# Replacements in a nanobody against a Pseudodesulfovibrio cupin domain protein

Target sequence: MPDITRMFRGPLNDFEVEVVFGGTEDTSPYEAHTYEEYVFLAEGEIVVTRDDRDEPETFTGPAYLHVPTGVMHSFDLRKTPTRLVVIHPARNDGGV

Starting nanobody (VHH): QVQLQESGGGLVQAGGSLRLSCAASGRTSDIDYMGWFRQAPGKEREFVATVELSTGSTVYADFVKGRFTLSRDNAKNMVYLQMNSLKPEDTAVYYCGAFVPIEDSPYGGYYIYWGQGTQVTVSS

Here is the predicted structure of the unmutated complex.
């Protein structure tokens, strides 16, 4: 598992920024959320698999992407180090 | 498993109304959220509305602007999307989605089951 640090969570538990520190062989589960997320890939490389695309997509930092509500997705980190900033502008499930 | 069946789509003139229905079957007690999404030709599937089945709390995409109302009937495992003041831009295939928690997810994520879709066509 990558090292995930919550940088910020608003007082209504709805806005969130996370910083992800990971490397080769780190992955996220294939899942969807009831909210959207924006990902800034500051450094490194990820392969994104998502159910609204025909094929996995590779991103090399710096880059950004958007995962809409309801899109099944997973990230596969392909470089050490890989650094992400993940932003949840309207997280509506009370958090994990 | 969860199965979803949409109905209620059709052809309607601009300004008109339609009511979409989605029936859930199978392991319906596992579903936390249900909602509607839509996809026009050549465009990505986009979020329309969701409801948390336990509370009735709803979230709508900004473009809805009060024109659509999502409601639920937990006894029948149904959700409904009442669509009013329809515009040609609302033309799309509408999909019902059901969000089932992934039990061991460290992030609290969901698996989504999809229906087959129902066509809504709004003529000008």
């Amino acid at each position: 598992m990558p090292d995930i640090t919550r940088m910020f969570r608003g007082p209504l538990n709805d806005f969130e920024v996370e910083v992800v520190f990971g490397g080769t062989e780190d992955t996220s589960p294939y899942e969807a959320h009831t909210y959207e997320e924006y990902v800034f890939l500051a450094e490194g490389e990820i392969v994104v698999t998502r159910d609204d695309r025909d094929e996995p997509e590779t991103f090399t930092g710096p880059a950004y992407l958007h995962v809409p509500t309801g899109v099944m997705h997973s990230f596969d980190l392909r470089k050490t180090p890989t650094r992400l900033v993940v932003i949840h502008p309207a997280r509506n499930d009370g958090g994990v | 498993q969860v199965q979803l069946q949409e109905s209620g789509g059709g052809l309607v003139q601009a300004g008109g109304s339609l009511r979409l229905s989605c029936a859930a079957s199978g392991r319906t007690s596992d579903i936390d959220y249900m909602g509607w999404f839509r996809q026009a030709p050549g465009k990505e599937r986009e979020f329309v509305a969701t409801v948390e089945l336990s509370t009735g709390s709803t979230v709508y995409a900004d473009f809805v602007k009060g024109r659509f109302t999502l409601s639920r009937d937990n006894a029948k495992n149904m959700v409904y999307l009442q669509m009013n003041s329809l515009k040609p831009e609302d033309t799309a295939v509408y999909y019902c989605g059901a969000f089932v928690p992934i039990e061991d997810s460290p992030y609290g994520g969901y698996y989504i089951y999809w229906g087959q879709g129902t066509q809504v066509t709004v003529s000008s």

The site on the cupin domain protein consisted mostly of loops. The nanobody's third hypervariable loop, CDR3, lay along target residues Pro29 to Thr34 and against target Gly70 and Met72. From the nanobody framework, Phe37 and Phe47 rested on target Thr69, while Glu44 paired with target Arg53 but also sat near the like charge of target Asp52.

Residues are numbered sequentially along each chain, not by an antibody scheme. Every structure and every effect on binding described here was computed rather than measured. Each variant was made from, and compared with, the best design up to that point, called the parent sequence.

## Leucine in place of Tyr107

The predicted interface after this CDR3 replacement was far less stable. The tyrosine had lain against target Ile4, Pro29 and Glu31, whereas the leucine variant could not be placed reliably on the target. A shorter, purely aliphatic side chain may have lost the ring's contacts while offering nothing in exchange. The tyrosine was kept.

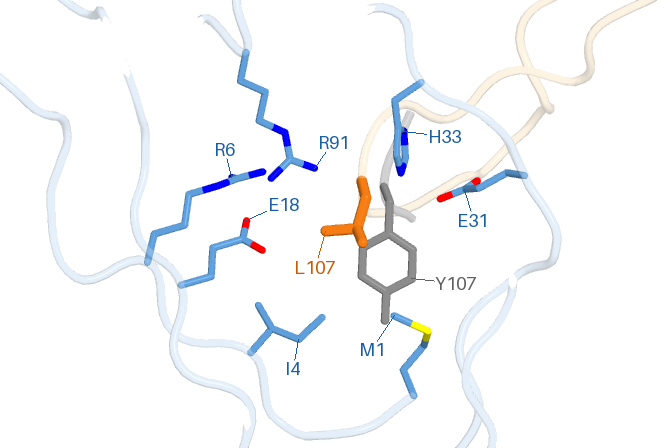
Leucine (orange) in place of Tyr107 (gray), with target residues in blue, including Ile4, Glu18, Glu31 and Arg91. In every panel, a dashed line is a polar contact in that particular model; the text counts only contacts that most of the models share.

## Valine in place of Phe99

This variant's modelled grip on the target was much looser than before. Phe99, in CDR3, had touched both target Thr34 and Gly70, bridging two loops of the site. No dependable binding mode emerged with valine, which was probably too short to span that gap, and the parent sequence stood.

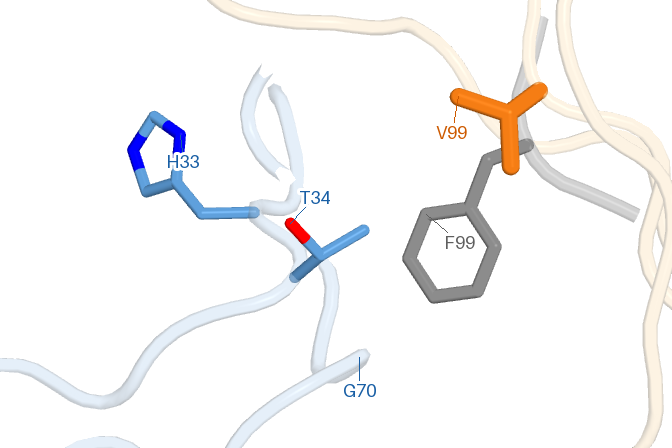
Valine in place of Phe99, with target His33, Thr34 and Gly70.

## Arginine in place of Gly108

With arginine at this CDR3 position, the nanobody was predicted to outbind the parent sequence. The glycine had made no consistent contact, while the arginine formed a hydrogen bond to the backbone of target Asp93. Its long side chain, tipped with hydrogen-bond donors, plausibly extended the interface to a loop that glycine could not engage. Arg108 was carried forward.

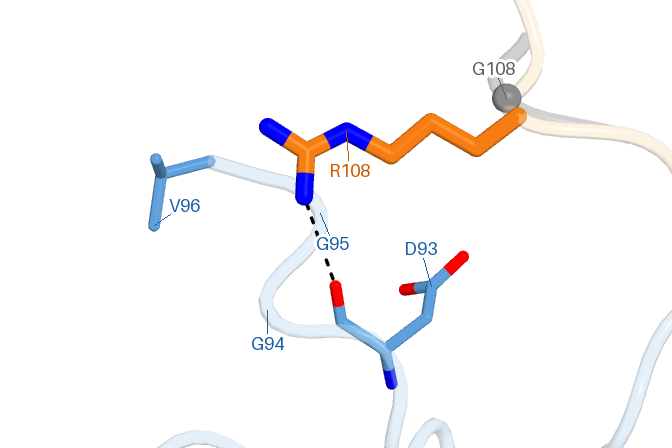
Arginine in place of Gly108, with target Asp93 through Val96.

## Serine in place of Gly109

The computed interface became much less stable with serine here. Gly109 of CDR3 had only grazed target Glu31, Ala32 and His33, and the variant found no well-defined position on the target. Glycine may have mattered by letting the loop approach closely, or by allowing a backbone bend that other residues resist. It was retained.

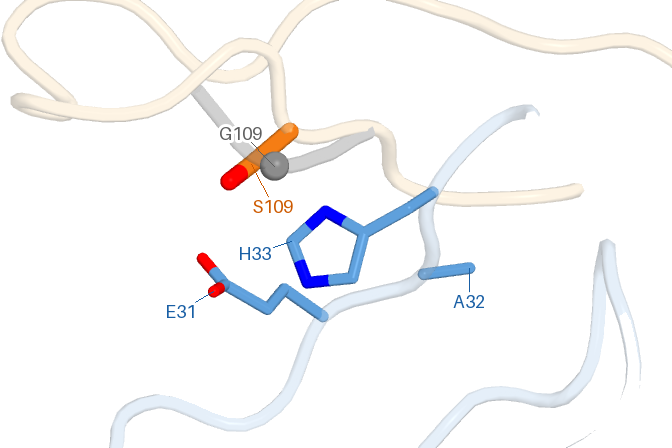
Serine in place of Gly109, with target Glu31, Ala32 and His33.

## Glutamine in place of Ile102

The glutamine variant's grip was predicted to be far looser. Ile102 of CDR3 had leaned on target Glu31, but the variant's placement was too uncertain to show what glutamine did instead. The contacts therefore left the size of the loss unexplained. Isoleucine stayed.

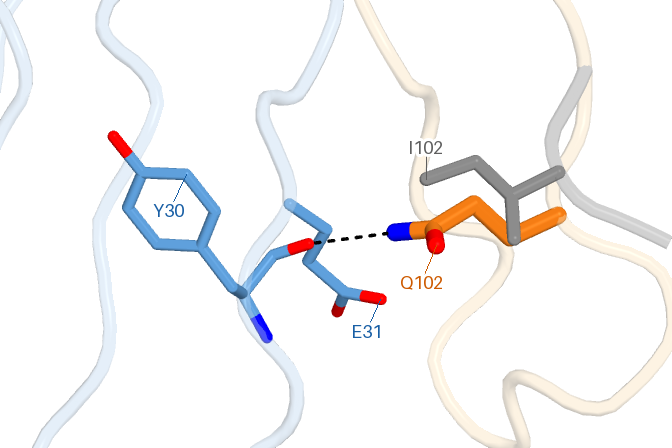
Glutamine in place of Ile102, with target Tyr30 and Glu31.

## Glutamine in place of Tyr111

With this CDR3 replacement, the nanobody was expected to roughly match the parent sequence. Glutamine lay against target Met72 as tyrosine had, suggesting that the contact did not need a ring. Elsewhere, nanobody Ile112 gained contact with that methionine, and Arg108 lost its hydrogen bond to target Asp93. The variant was not adopted.

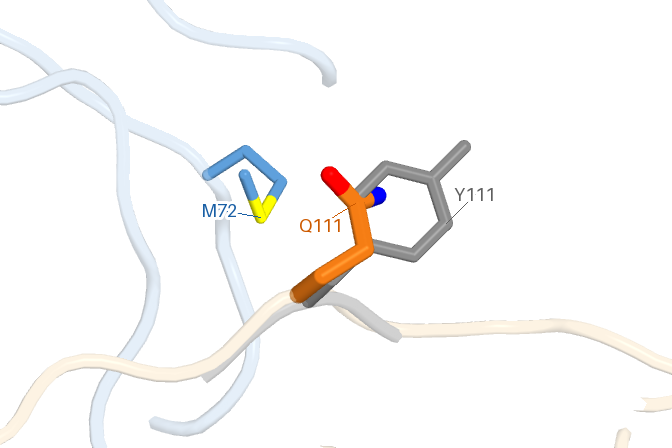
Glutamine in place of Tyr111, with target Met72.

## Tyrosine in place of Arg108

The modelled interface was far less stable after this replacement. Arginine had bonded to the backbone of target Asp93, whereas tyrosine gave no trustworthy arrangement of the complex. Since glycine had been workable here without that bond, poor accommodation of the rigid ring seemed a likelier cause than the missing bond alone. Arg108 remained.

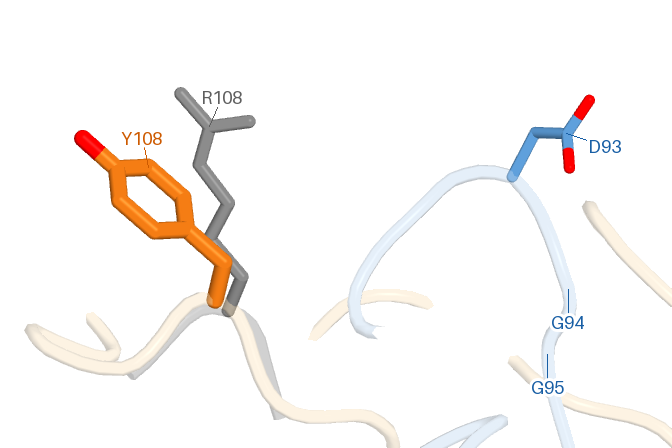
Tyrosine in place of Arg108, with target Asp93, Gly94 and Gly95.

## Histidine in place of Tyr33 and glycine in place of Arg108

This double variant's predicted grip was about as tight as before. In CDR1, histidine preserved the tyrosine's contact with target Thr34. Gly108 gave up the bond to target Asp93 and only brushed target His33. Nanobody Pro106 and Tyr107 picked up contact with target Met1, while framework Arg45 lost a salt bridge to target Asp51. Gains and losses may have cancelled, though the effects of the two replacements could not be separated. Neither was carried forward.

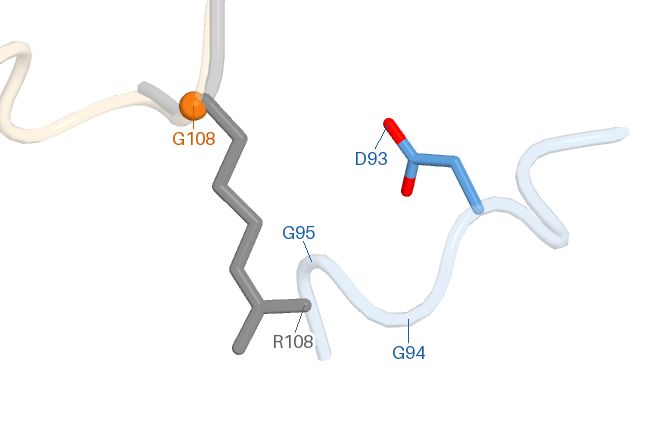
Glycine in place of Arg108, with target Asp93, Gly94 and Gly95.

## Leucine in place of Gly109

With leucine here, the nanobody was predicted to fall far short of the parent sequence. The glycine's light touch on target Glu31 to His33 gave way to a complex with no settled geometry. Small, polar serine and larger, hydrophobic leucine had now both fared badly, which pointed to limited room or backbone shape more than to polarity. Glycine was kept.

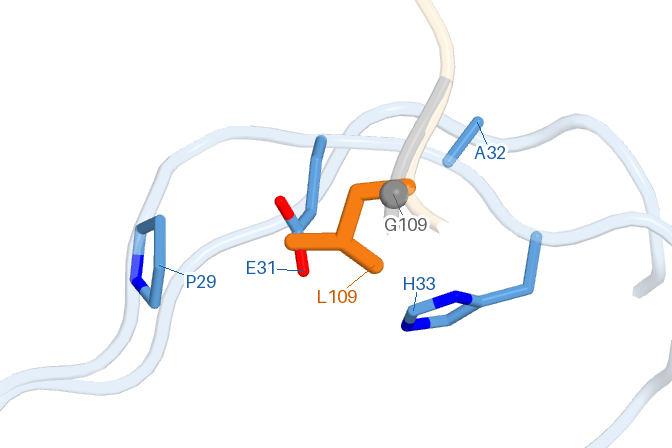
Leucine in place of Gly109, overlaid on the parent sequence's pose, with target Pro29, Glu31, Ala32 and His33.

## Valine in place of Ile112

The computed interface was more stable after this CDR3 side chain was shortened by one carbon. Isoleucine had contacted target Ala32 and Gly70, whereas valine rested on target Met72.

The framework contacts changed too. Nanobody Glu44 no longer sat near the like charge of target Asp52, and it gained a salt bridge with target Arg50 and a hydrogen bond to target His66. Nanobody Gln39 bonded to the backbone of target Asp52. In exchange, nanobody Arg45 lost its salt bridge to target Asp51, and Tyr107 its contact with target Glu31. The smaller residue may have let the framework settle where its charges were better matched. Val112 was carried forward.

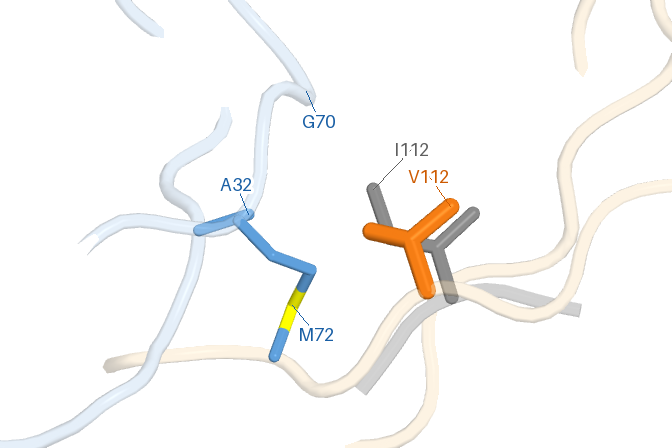
Valine in place of Ile112, with target Ala32, Gly70 and Met72.

## Phenylalanine in place of Tyr110 and glutamine in place of Tyr111

This variant's modelled grip was tighter than before. Phe110 kept the tyrosine's contact with target Thr34 and its backbone-to-backbone hydrogen bond with target Ala32, and Gln111 still met target Met72. These unchanged contacts did not explain the gain. Gln111 alone had been neutral in an earlier parent sequence, but Phe110 was never tried alone, so the credit belonged to the pair. Both were carried forward.

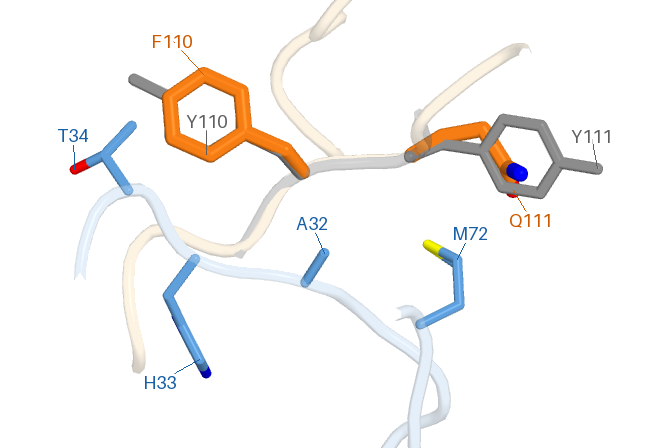
Phenylalanine in place of Tyr110 and glutamine in place of Tyr111, with target Ala32, His33, Thr34 and Met72.

## Isoleucine in place of Val112

With isoleucine restored, the nanobody was predicted to underperform the parent sequence by a wide margin. Isoleucine touched target Gly70 and Met72, as valine by then did, and added target Ala32. However, nanobody Gln39 lost its bond to target Asp52, and Glu44 left target Arg50 and His66 to sit near that aspartate again. This reversal supported the idea that extra bulk here cost the framework its polar contacts. Valine stayed.

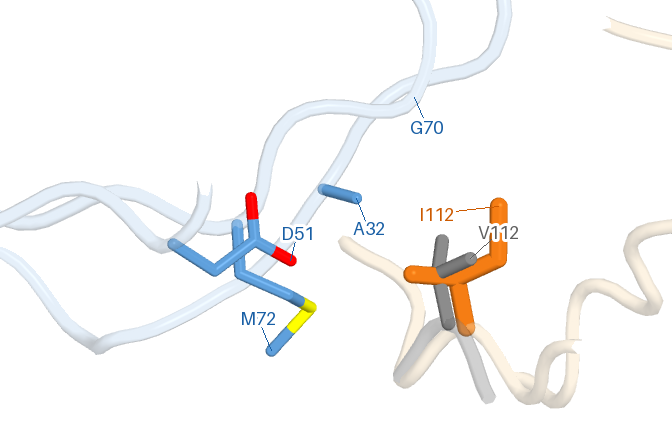
Isoleucine in place of Val112, with target Ala32, Asp51, Gly70 and Met72.

## Glutamine in place of Ile102, in a later parent sequence

This time the predicted interface was about as stable as before. Glutamine maintained the isoleucine's contact with target Glu31 and added a hydrogen bond to the backbone of target Tyr30, without net benefit. The same replacement had been very damaging earlier, so its effect apparently depended on the intervening changes at nanobody positions 110 to 112. Ile102 was retained.

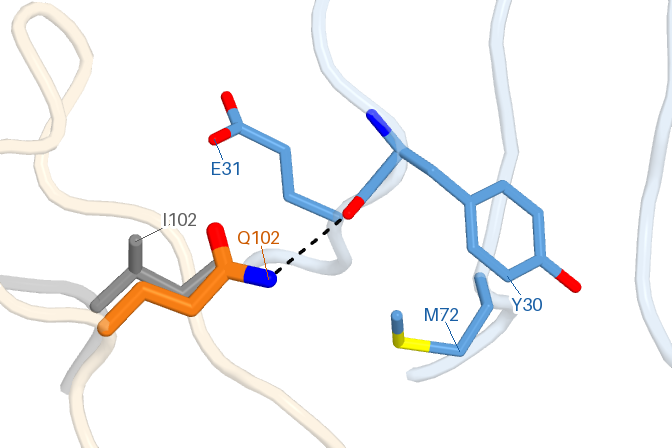
Glutamine in place of Ile102, with target Tyr30, Glu31 and Met72.

## Arginine in place of Tyr107

The arginine variant's computed grip was tighter than that of the parent sequence. It traded the tyrosine's packing against target Ile4 and Pro29 for a salt bridge with target Glu18, on a strand. That pairing seemingly outweighed both the lost packing and the nearby positive charge of target Arg91. Leucine, tried here earlier, could have offered no such compensation. Arg107 was carried forward.

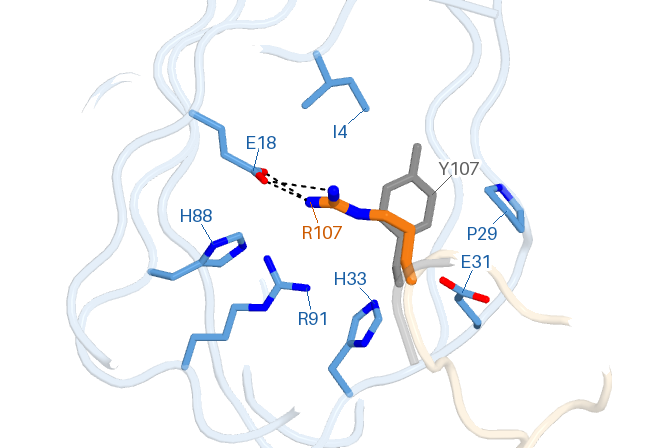
Arginine in place of Tyr107, with target residues including Ile4, Glu18, Pro29 and Arg91.

## Glutamine in place of Gly109

With glutamine here, the nanobody was expected to bind less well than the parent sequence. The new side chain pressed on target Glu31, which glycine had only skimmed, but nanobody Ser105 lost its hydrogen bond to that glutamate. The setback was milder than with serine or leucine in an earlier parent sequence, yet it again suggested that a side chain here disturbed the loop's fit. Glycine remained.

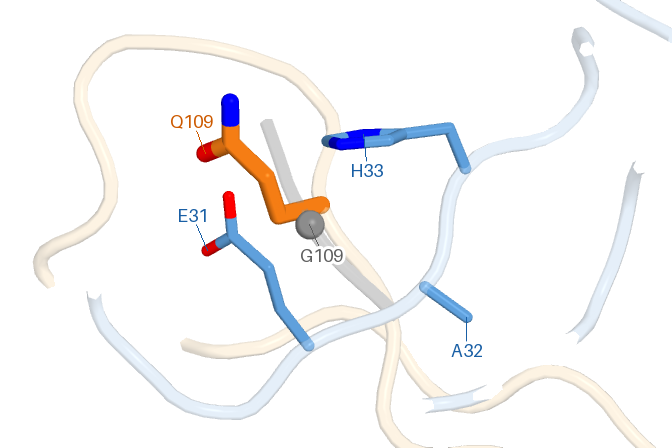
Glutamine in place of Gly109, with target Glu31, Ala32 and His33.

## Phenylalanine in place of Val112

The modelled interface was much less stable with phenylalanine. Valine had fitted against target Gly70 and Met72, while the variant could not be positioned with any certainty. As isoleucine already seemed too large for this spot, an aromatic ring probably crowded it further. Valine was kept.

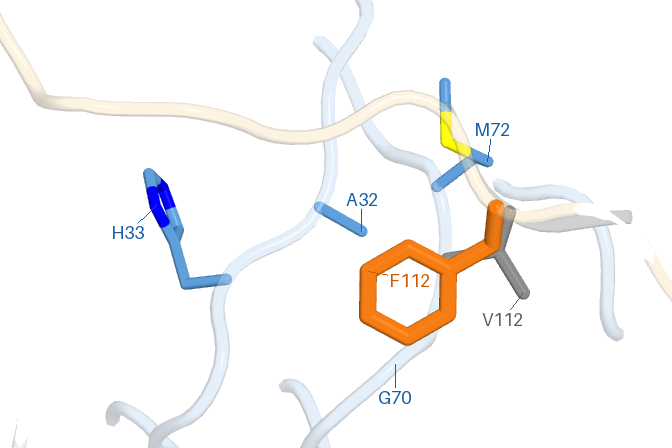
Phenylalanine in place of Val112, with target Ala32, His33, Gly70 and Met72.

## Histidine in place of Phe99

The histidine variant's predicted grip was far looser than before. Histidine made only glancing contact with target Thr34 and Gly70, where phenylalanine had packed, and framework Trp114 also lost contact with that glycine. Together with the valine result, this suggested a need for both size and hydrophobicity, which a smaller, polar ring did not meet. Phe99 stayed.

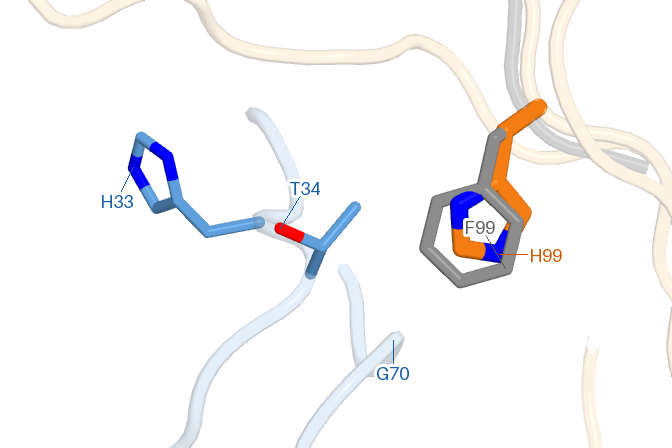
Histidine in place of Phe99, with target His33, Thr34 and Gly70.

## The final design and what the predictions favored

The best design carried Arg107, Arg108, Phe110, Gln111 and Val112, all in CDR3. It was predicted to bind far better than the starting nanobody, and its interface was modelled with confidence.

Final sequence: QVQLQESGGGLVQAGGSLRLSCAASGRTSDIDYMGWFRQAPGKEREFVATVELSTGSTVYADFVKGRFTLSRDNAKNMVYLQMNSLKPEDTAVYYCGAFVPIEDSPRRGFQVYWGQGTQVTVSS

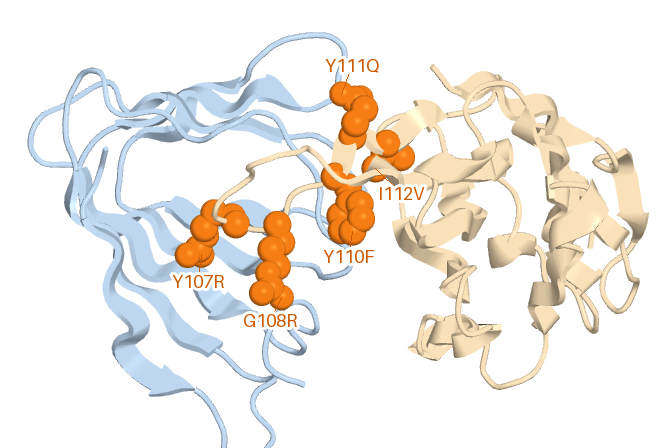
The final complex, with the target in pale blue, the nanobody in pale orange and the side chains that differ from the start as orange spheres.

The predictions favored a closely fitted CDR3 core: a large hydrophobic ring at 99 across target Thr34 and Gly70, a ring at 110 with its backbone bonded to target Ala32, and a compact valine at 112. Around it they favored arginine at 107, facing target Glu18, and less strictly at 108, facing target Asp93. The framework supplied aromatic packing on target Thr69 through Phe37 and Phe47, and polar contacts with target Arg50, Asp52 and His66 through Gln39 and Glu44. Nanobody position 111 accepted tyrosine or glutamine, whereas isoleucine was the safer choice at 102.

The predictions disfavored every side chain tried in place of Gly109, residues larger than valine at 112, smaller or more polar residues at 99, leucine at 107 and tyrosine at 108.